# Design review: a minibinder for a DUF4367 domain-containing protein

Target, a DUF4367 domain-containing protein or one domain of it: MLNKLILLFLLSATCMTGQTKSNTKVETYTSRKKLYEIKYAPERWIRADTSDWDVEFHDQYNLVTAYFIEYDYFISDKKLKSTIEDEYKEFGKIKNLKIYKKKINDLTVNYFECELDYNDLLYKYQGFIYNGKGGSIQMQFGAQAEAIEQNKDIIDELSNGISIVK

Starting binder, 89 residues: RKKFFKSIFLNILAYKVAKEAEKLSYDEFKKFLGDLFKELFKRYGAGSPEATELVEEFKKELKDVPKDNEELTKIAVKFLKEFIKIIAQ

Predicted complex (target, then binder):
């Protein structure tokens, strides 16, 4: 049913109604320092009313949670591993951490992927850190590992919604 | 402090709900949701007036929900989110 819900949603984009391809409404979040924007489809990504982060989104079924953080400092390449590990240490040791350069739109970012074994369930974190103007930014996604794979398209969509403000 | 607990727990429970919605008929899924909330309340909600009230509201809403596992899922996730807020405080 979840795969059919995702497929049905995508197939609805080929119908003649507004619930499909023509429903491409875009909302914009402007970051705290006004250096970045995140353009997102509110029908696919719901912005949380309150958050401990600069902004937080979830999909319509809360399978995937996305966070955005705007730092007042730069996270050097040598501190990336410890920064990511320290974020989740209270929940256990993260495993299989990979950090590598990747292109998201026109941004060259430090992309990361890792896993957390939470009460015998495999939880996955992935996202990126970008060292731009005024400090680092971080966008990240967390979900049960299978949900990450099943929702790859909307995760990529939100990631590609980030841009530098001109 | 507990900023990741709420999202991790919700994401995991929402995934379980979505997988059962795929497998079960409406009546079976509705029973599964009732059983799930009973178990969650027993484990985490006992002694909380707010959790007790929320579970009673969920039971009432289940009586009038459309026969559609997608709509049931949205309702269930809404109540899971509120339940987790209560028990994480």
């Amino acid at each position: 049913m979840l795969n059919k819900l995702i497929l049905l949603f995508l197939l609805s984009a080929t119908c003649m109604t507004g619930q499909t391809k023509s429903n491409t409404k875009v909302e914009t979040y402007t970051s705290r320092k006004k250096l970045y924007e995140i353009k997102y489809a509110p029908e696919r990504w719901i912005r949380a009313d309150t958050s401990d982060w600069d902004v937080e989104f979830h999909d319509q079924y809360n399978l995937v949670t996305a966070y955005f953080i705007e730092y007042d400092y730069f996270i050097s390449d040598k501190k990336l591993k410890s920064t990511i590990e320290d974020e989740y240490k209270e929940f256990g040791k993260i495993k299989n951490l990979k950090i590598y350069k990747k292109k998201i739109n026109d941004l060259t970012v430090n992309y990361f992927e890792c896993e957390l074994d939470y009460n015998d369930l495999l939880y996955k974190y992935q996202g990126f850190i970008y060292n731009g103007k005024g400090g680092s930014i971080q966008m990240q996604f967390g979900a049960q590992a299978e949900a990450i794979e099943q929702n790859k398209d909307i995760i990529d969509e939100l990631s590609n919604g980030i841009s530098i403000v001109k | 402090r507990k900023k990741f607990f709420k999202s991790i727990f919700l994401n995991i429970l929402a995934y379980k709900v979505a997988k059962e919605a795929e497998k079960l008929s409406y009546d079976e899924f509705k029973k599964f949701l009732g059983d799930l909330f009973k178990e969650l309340f027993k484990r985490y909600g006992a002694g909380s007036p707010e959790a007790t009230e929320l579970v009673e509201e969920f039971k009432k809403e289940l009586k009038d929900v459309p026969k559609d596992n997608e709509e049931l899922t949205k309702i269930a996730v809404k109540f899971l989110k509120e339940f987790i807020k209560i028990i994480a405080q």

The binder's first helix lies across the target's strands and loops, running from an aromatic patch (Trp53, Tyr88, Phe91, Tyr123) past Asn62 and Leu63 to Glu146. Its fourth helix meets the target loop carrying Tyr61. Every structure and binding effect here is computed, and none is measured.

## Along the first helix

Round 1 is Lys3Leu+Ala21Phe. Binder Lys3 rests on target Asp52 and Trp53, while Ala21 grazes target Met1. Binding-wise, the variant is predicted to be severely impaired. No reliable pose emerges, so lost charge and added bulk both remain suspects.

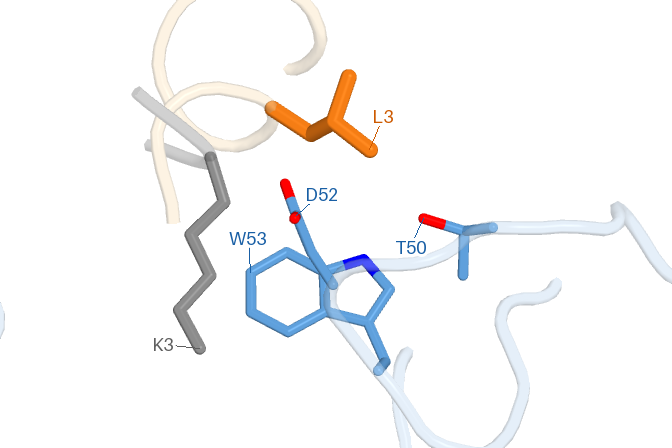
Lys3Leu near target Thr50, Asp52 and Trp53, with the old side chain gray, the new one orange and target residues blue. Only one of the repeated predictions is pictured each time, with dashes for its possible hydrogen bonds; the discussion ignores those that don't recur across predictions.

Round 2 makes Phe5Pro+Asn11Gln. Phe5 leans on target Phe91, and Asn11 hydrogen-bonds to target Thr65, Tyr123 and the Asn62 backbone. As for this pair, the binder ends up binding far worse in the model. Its placement is uncertain. Proline may disrupt the helix, or glutamine may overreach the polar partners.

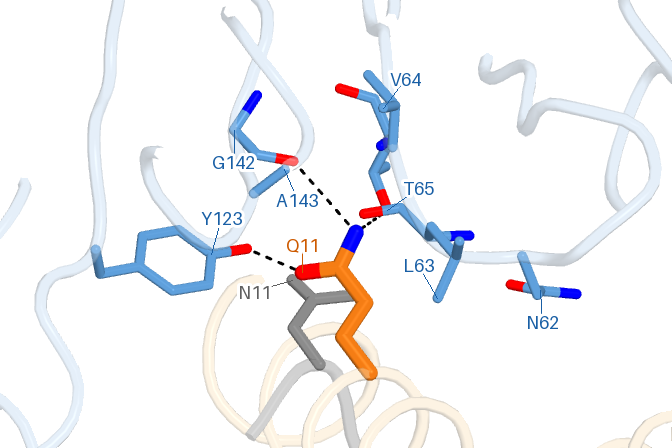
Asn11Gln among target Asn62, Leu63, Thr65 and Tyr123.

Round 3 is Ala18Ile, where the alanine touches target Leu2. The edit hardly changes predicted binding. Isoleucine reaches target Tyr61 and Leu63 instead, perhaps an even trade, and the parent sequence stands.

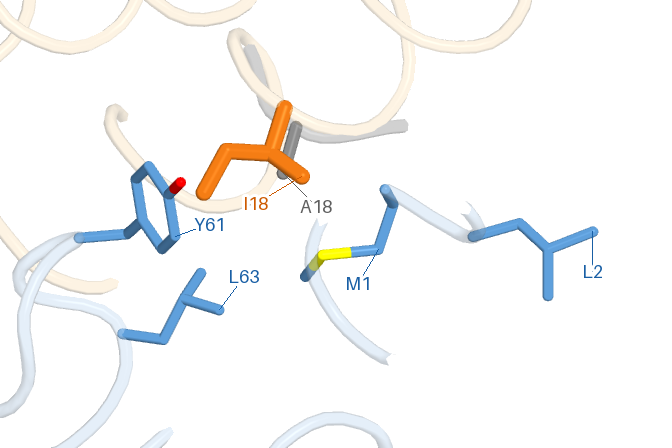
Ala18Ile near target Leu2, Tyr61 and Leu63.

Round 4 tries Ser7Asn. The serine sits against target Thr65 and hydrogen-bonds to Tyr67. When this edit enters the parent sequence, predicted binding improves, and it is kept. Asparagine bonds to both target Tyr67 and Glu56, although binder Lys3 leaves target Trp53. The longer amide probably bridges polar groups that serine cannot span.

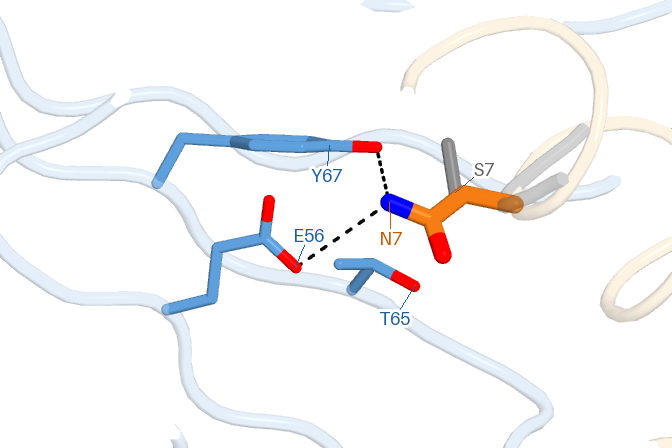
Ser7Asn beside target Glu56, Thr65 and Tyr67.

Round 5 is Phe9Leu, at a position with no lasting target contact. It is worth a look because it leaves predicted binding about level despite a shifted pose. Leucine finds no steady partner either, which may explain the indifference. The edit is dropped.

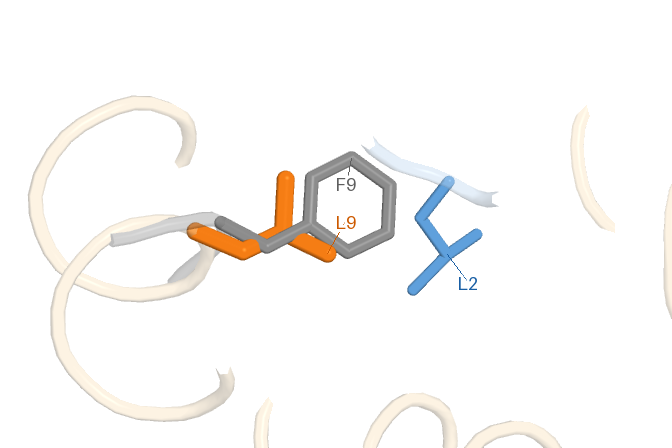
Phe9Leu and target Leu2, with the old binder laid onto the new pose.

## The Glu146 end and the Tyr61 loop

Round 6 combines Lys3Gln+Tyr15Glu+Lys74Gly. Lys3 touches target Asp52, and Lys74 target Tyr61. Tyr15 lies against target Leu63, Gln144, Glu146 and Ala147, hydrogen-bonding to Glu146. Predicted binding is badly impaired, and no dependable pose remains. An acid beside Glu146 could be repelled, but the other edits may share the blame.

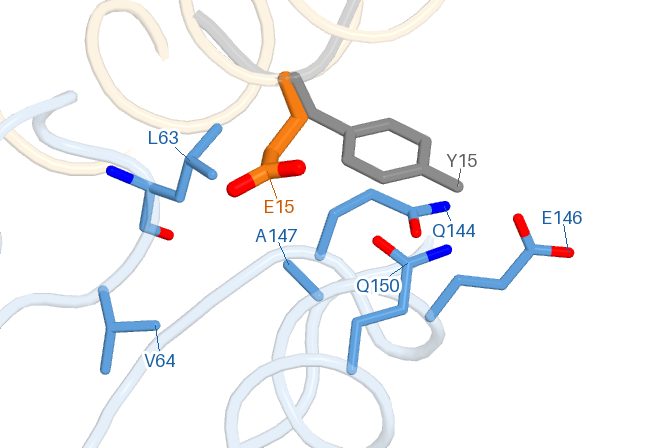
Tyr15Glu near target Leu63, Gln144 and Glu146, with the variant laid onto the earlier design's pose.

Round 7 is Lys2Arg+Tyr15Leu. Lys2 only brushes target Phe91, and Tyr15 sits as just described. The binder ends up with much weaker predicted binding. Arginine grazes target Glu90, while leucine keeps target Leu63 and Gln144 but loses Ala147 and Glu146. Tyrosine's missing reach and hydroxyl are the likelier cause, though the edits are not separated.

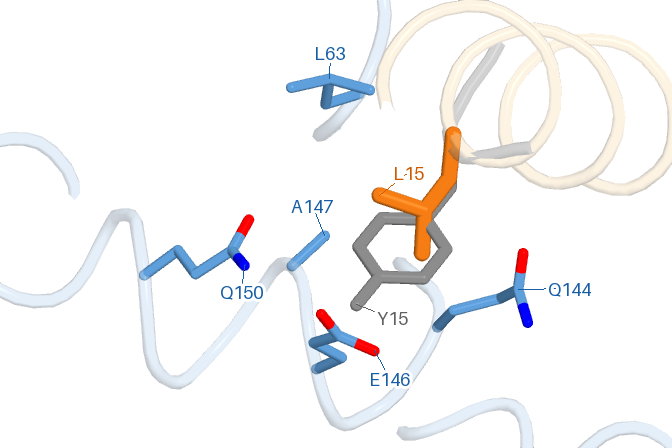
Tyr15Leu beside target Leu63, Gln144, Glu146 and Ala147.

Round 8 brings Leu10Gly, replacing a side chain that rests on target Asn62. It hurts predicted binding. Glycine holds no contact and the pose shifts. Some contacts form elsewhere, but binder Asn7 loses its hydrogen bonds and Asn11 its bond to the target Asn62 backbone. Leucine may brace this network, and glycine may also loosen the helix.

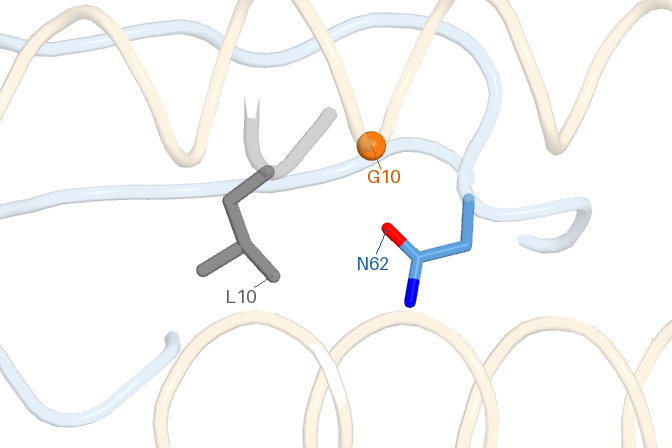
Leu10Gly beside target Asn62.

Round 9 is Thr73Asp, on the fourth helix, where threonine meets target Tyr61. With this edit, modelled binding weakens sharply and the pose becomes unreliable. A carboxylate is plausibly costly to bury against an aromatic ring.

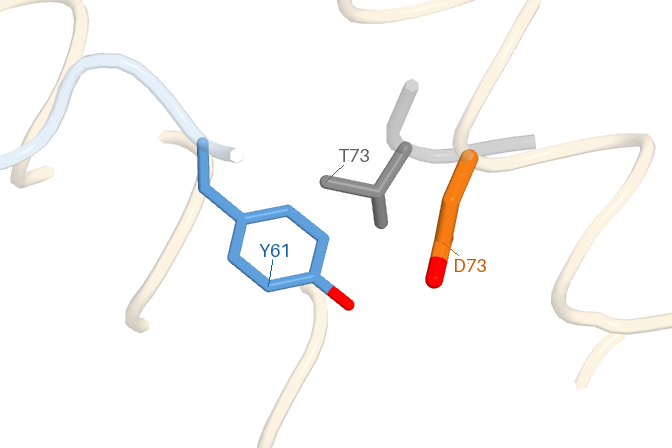
Thr73Asp near target Tyr61, with the variant laid onto the earlier design's pose.

## The aromatic patch

Round 10 tries Ile8Arg, where isoleucine nestles against target Tyr123 and Tyr125. It is notable for greatly impairing predicted binding. The pose moves, leaving arginine against target Tyr118 and Tyr123. This patch probably offers too little compensation for a buried charge.

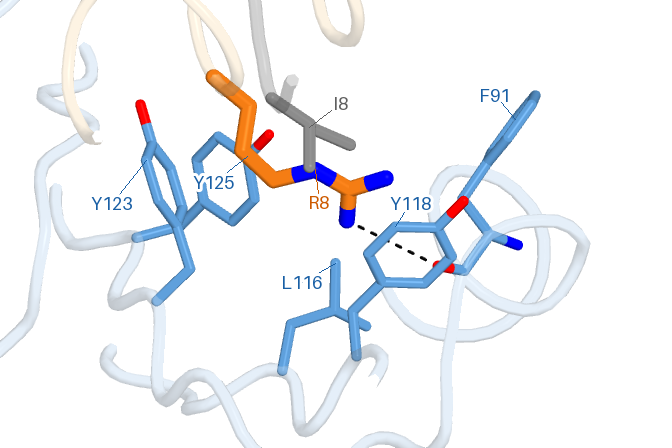
Ile8Arg among target Tyr118, Tyr123 and Tyr125.

Round 11 is Phe4Met. The ring contacts target Trp53, Tyr67, Glu87, Tyr88 and Phe91. Binding-wise, the variant is predicted to be improved, and it becomes the parent sequence. Methionine keeps the aromatic partners, gives up Glu87 and gains target Tyr125. A flexible chain may fit between these rings better than a rigid one.

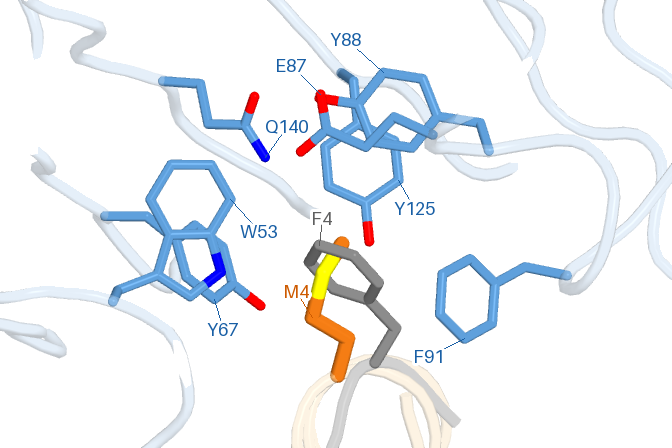
Phe4Met among target Trp53, Tyr67, Tyr88, Phe91 and Tyr125.

Round 12 pairs Ile8Met+Lys74Ile. Ile8 now touches target Phe91, Tyr123 and Tyr125, and Lys74 lies on target Tyr61. The binder ends up binding better in the model, and both edits carry forward. Met8 meets target Tyr118 and Tyr123, as arginine did, but without a charge. Ile74 stays on Tyr61. Both put nonpolar surface against rings, and either could supply the gain.

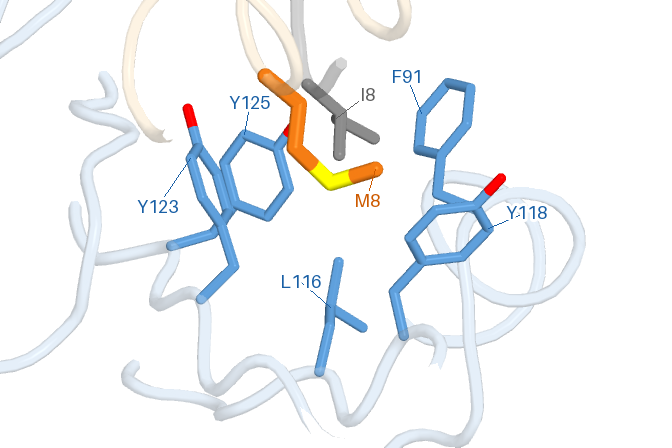
Ile8Met near target Phe91, Tyr118, Tyr123 and Tyr125.

## The Asn62 loop and the flanks of the site

Round 13 is Ala14Phe. The alanine lightly touches target Tyr61, Asn62 and Leu63. The edit hurts predicted binding severely. Phenylalanine settles on target Asn62, while binder Leu10 and Val77 lose contact with it. The ring seems to crowd out its neighbours.

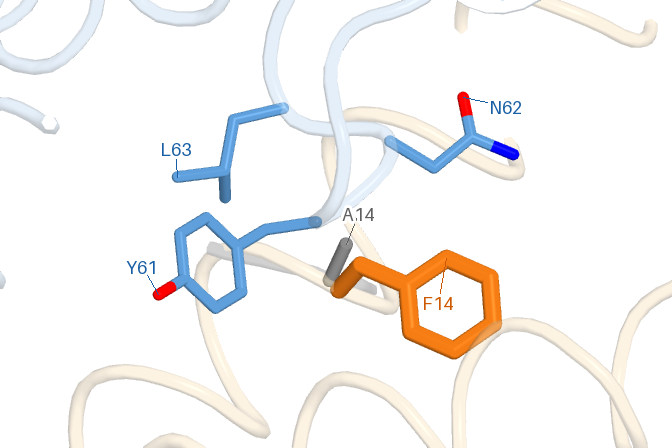
Ala14Phe against target Tyr61, Asn62 and Leu63.

Round 14 makes Arg1Ser+Lys3Arg+Ala18Val. In this parent sequence, Arg1 contacts target Asp52 and Phe91 and forms a salt bridge with Glu90. Lys3 pairs with target Glu56 and bonds to the Asp49 backbone, and Ala18 skims target Leu63. When these edits are introduced, predicted binding improves, and all are kept.

Ser1 makes little contact, Arg3 retains the Glu56 salt bridge and touches target Thr50, and Val18 meets target Met16, Tyr61 and Leu63. The pose shifts, bringing binder Lys19 to target Gln150 and binder Glu22 to target Cys15 and Met16, while Tyr15 loses its hydrogen bond to target Glu146. No single edit can be credited, particularly since isoleucine at position 18 made little difference.

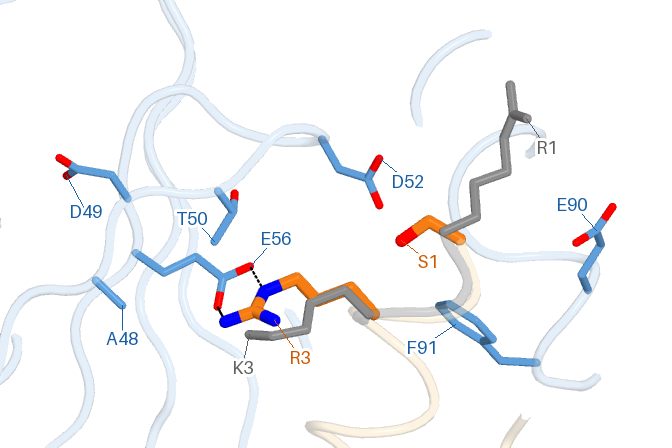
Lys3Arg and Arg1Ser near target Thr50, Asp52, Glu56 and Glu90.

Round 15 is Tyr15Asp. The tyrosine still covers target Leu63, Gln144, Glu146 and Ala147, now hydrogen-bonding to Gln150. This edit is instructive because, on its own, it greatly impairs predicted binding. Aspartate retains only target Gln144, with a hydrogen bond. Binder Lys19 switches from target Gln150 to Glu146, and binder Glu22 loses target Cys15. The new polar bonds apparently cannot replace the ring's broad packing.

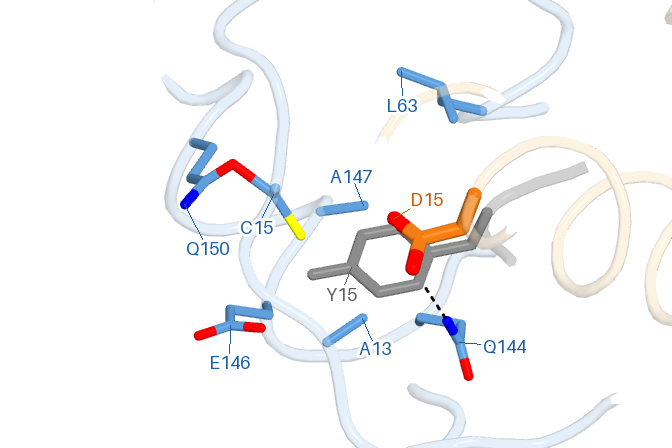
Tyr15Asp near target Leu63, Gln144, Glu146 and Gln150.

Round 16 combines Leu10Lys+Tyr15Leu+Glu39Leu. Leu10 rests on target Asn62, Tyr15 sits as before, and Glu39 has no steady target partner. Binding-wise, the variant is predicted to be far poorer. Lys10 only grazes Asn62, Leu15 again reaches just target Leu63 and Gln144, and Leu39 stays out of contact. Lost packing at position 10 or 15 probably contributes.

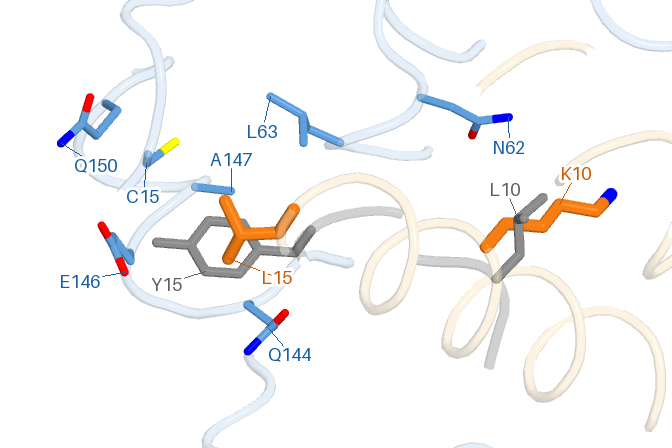
Tyr15Leu and Leu10Lys near target Asn62, Leu63, Gln144 and Gln150.

## What the target wants

The best design is the one from round 14: SKRMFKNMFLNILAYKVVKEAEKLSYDEFKKFLGDLFKELFKRYGAGSPEATELVEEFKKELKDVPKDNEELTIIAVKFLKEFIKIIAQ

It carries Arg1Ser+Lys3Arg+Phe4Met+Ser7Asn+Ile8Met+Ala18Val+Lys74Ile. Its interface is confidently modelled, and it is predicted to bind far better than the starting binder.

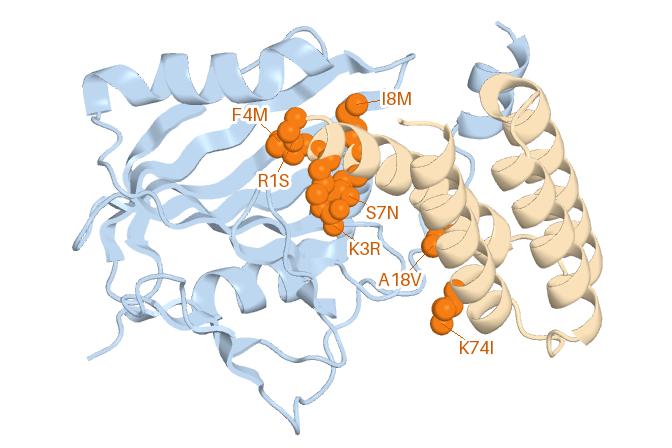
The final complex, with the target pale blue, the binder pale orange and side chains that differ from the start as orange spheres.

The predictions favor a first helix that alternates nonpolar packing with well-placed polar groups. Binder positions 4 and 8 suit flexible, nonpolar side chains in the aromatic patch, with the clearest evidence for Met4. Asn7 bridges target Glu56 and Tyr67, and Asn11 links target Thr65, Tyr123 and the Asn62 backbone, though it is never edited alone. They also favor tyrosine at 15, leucine at 10 and a small residue at 14 beside the Asn62 loop.

More tentatively, they favor a positive charge at binder position 3 near target Glu56, and uncharged residues at 73 and 74 against target Tyr61. Positions 9 and 18 tolerate the aliphatic replacements tried. The changes to avoid are arginine at 8, glycine at 10, a bulky ring at 14, aspartate at 73, and a shorter or acidic side chain at 15.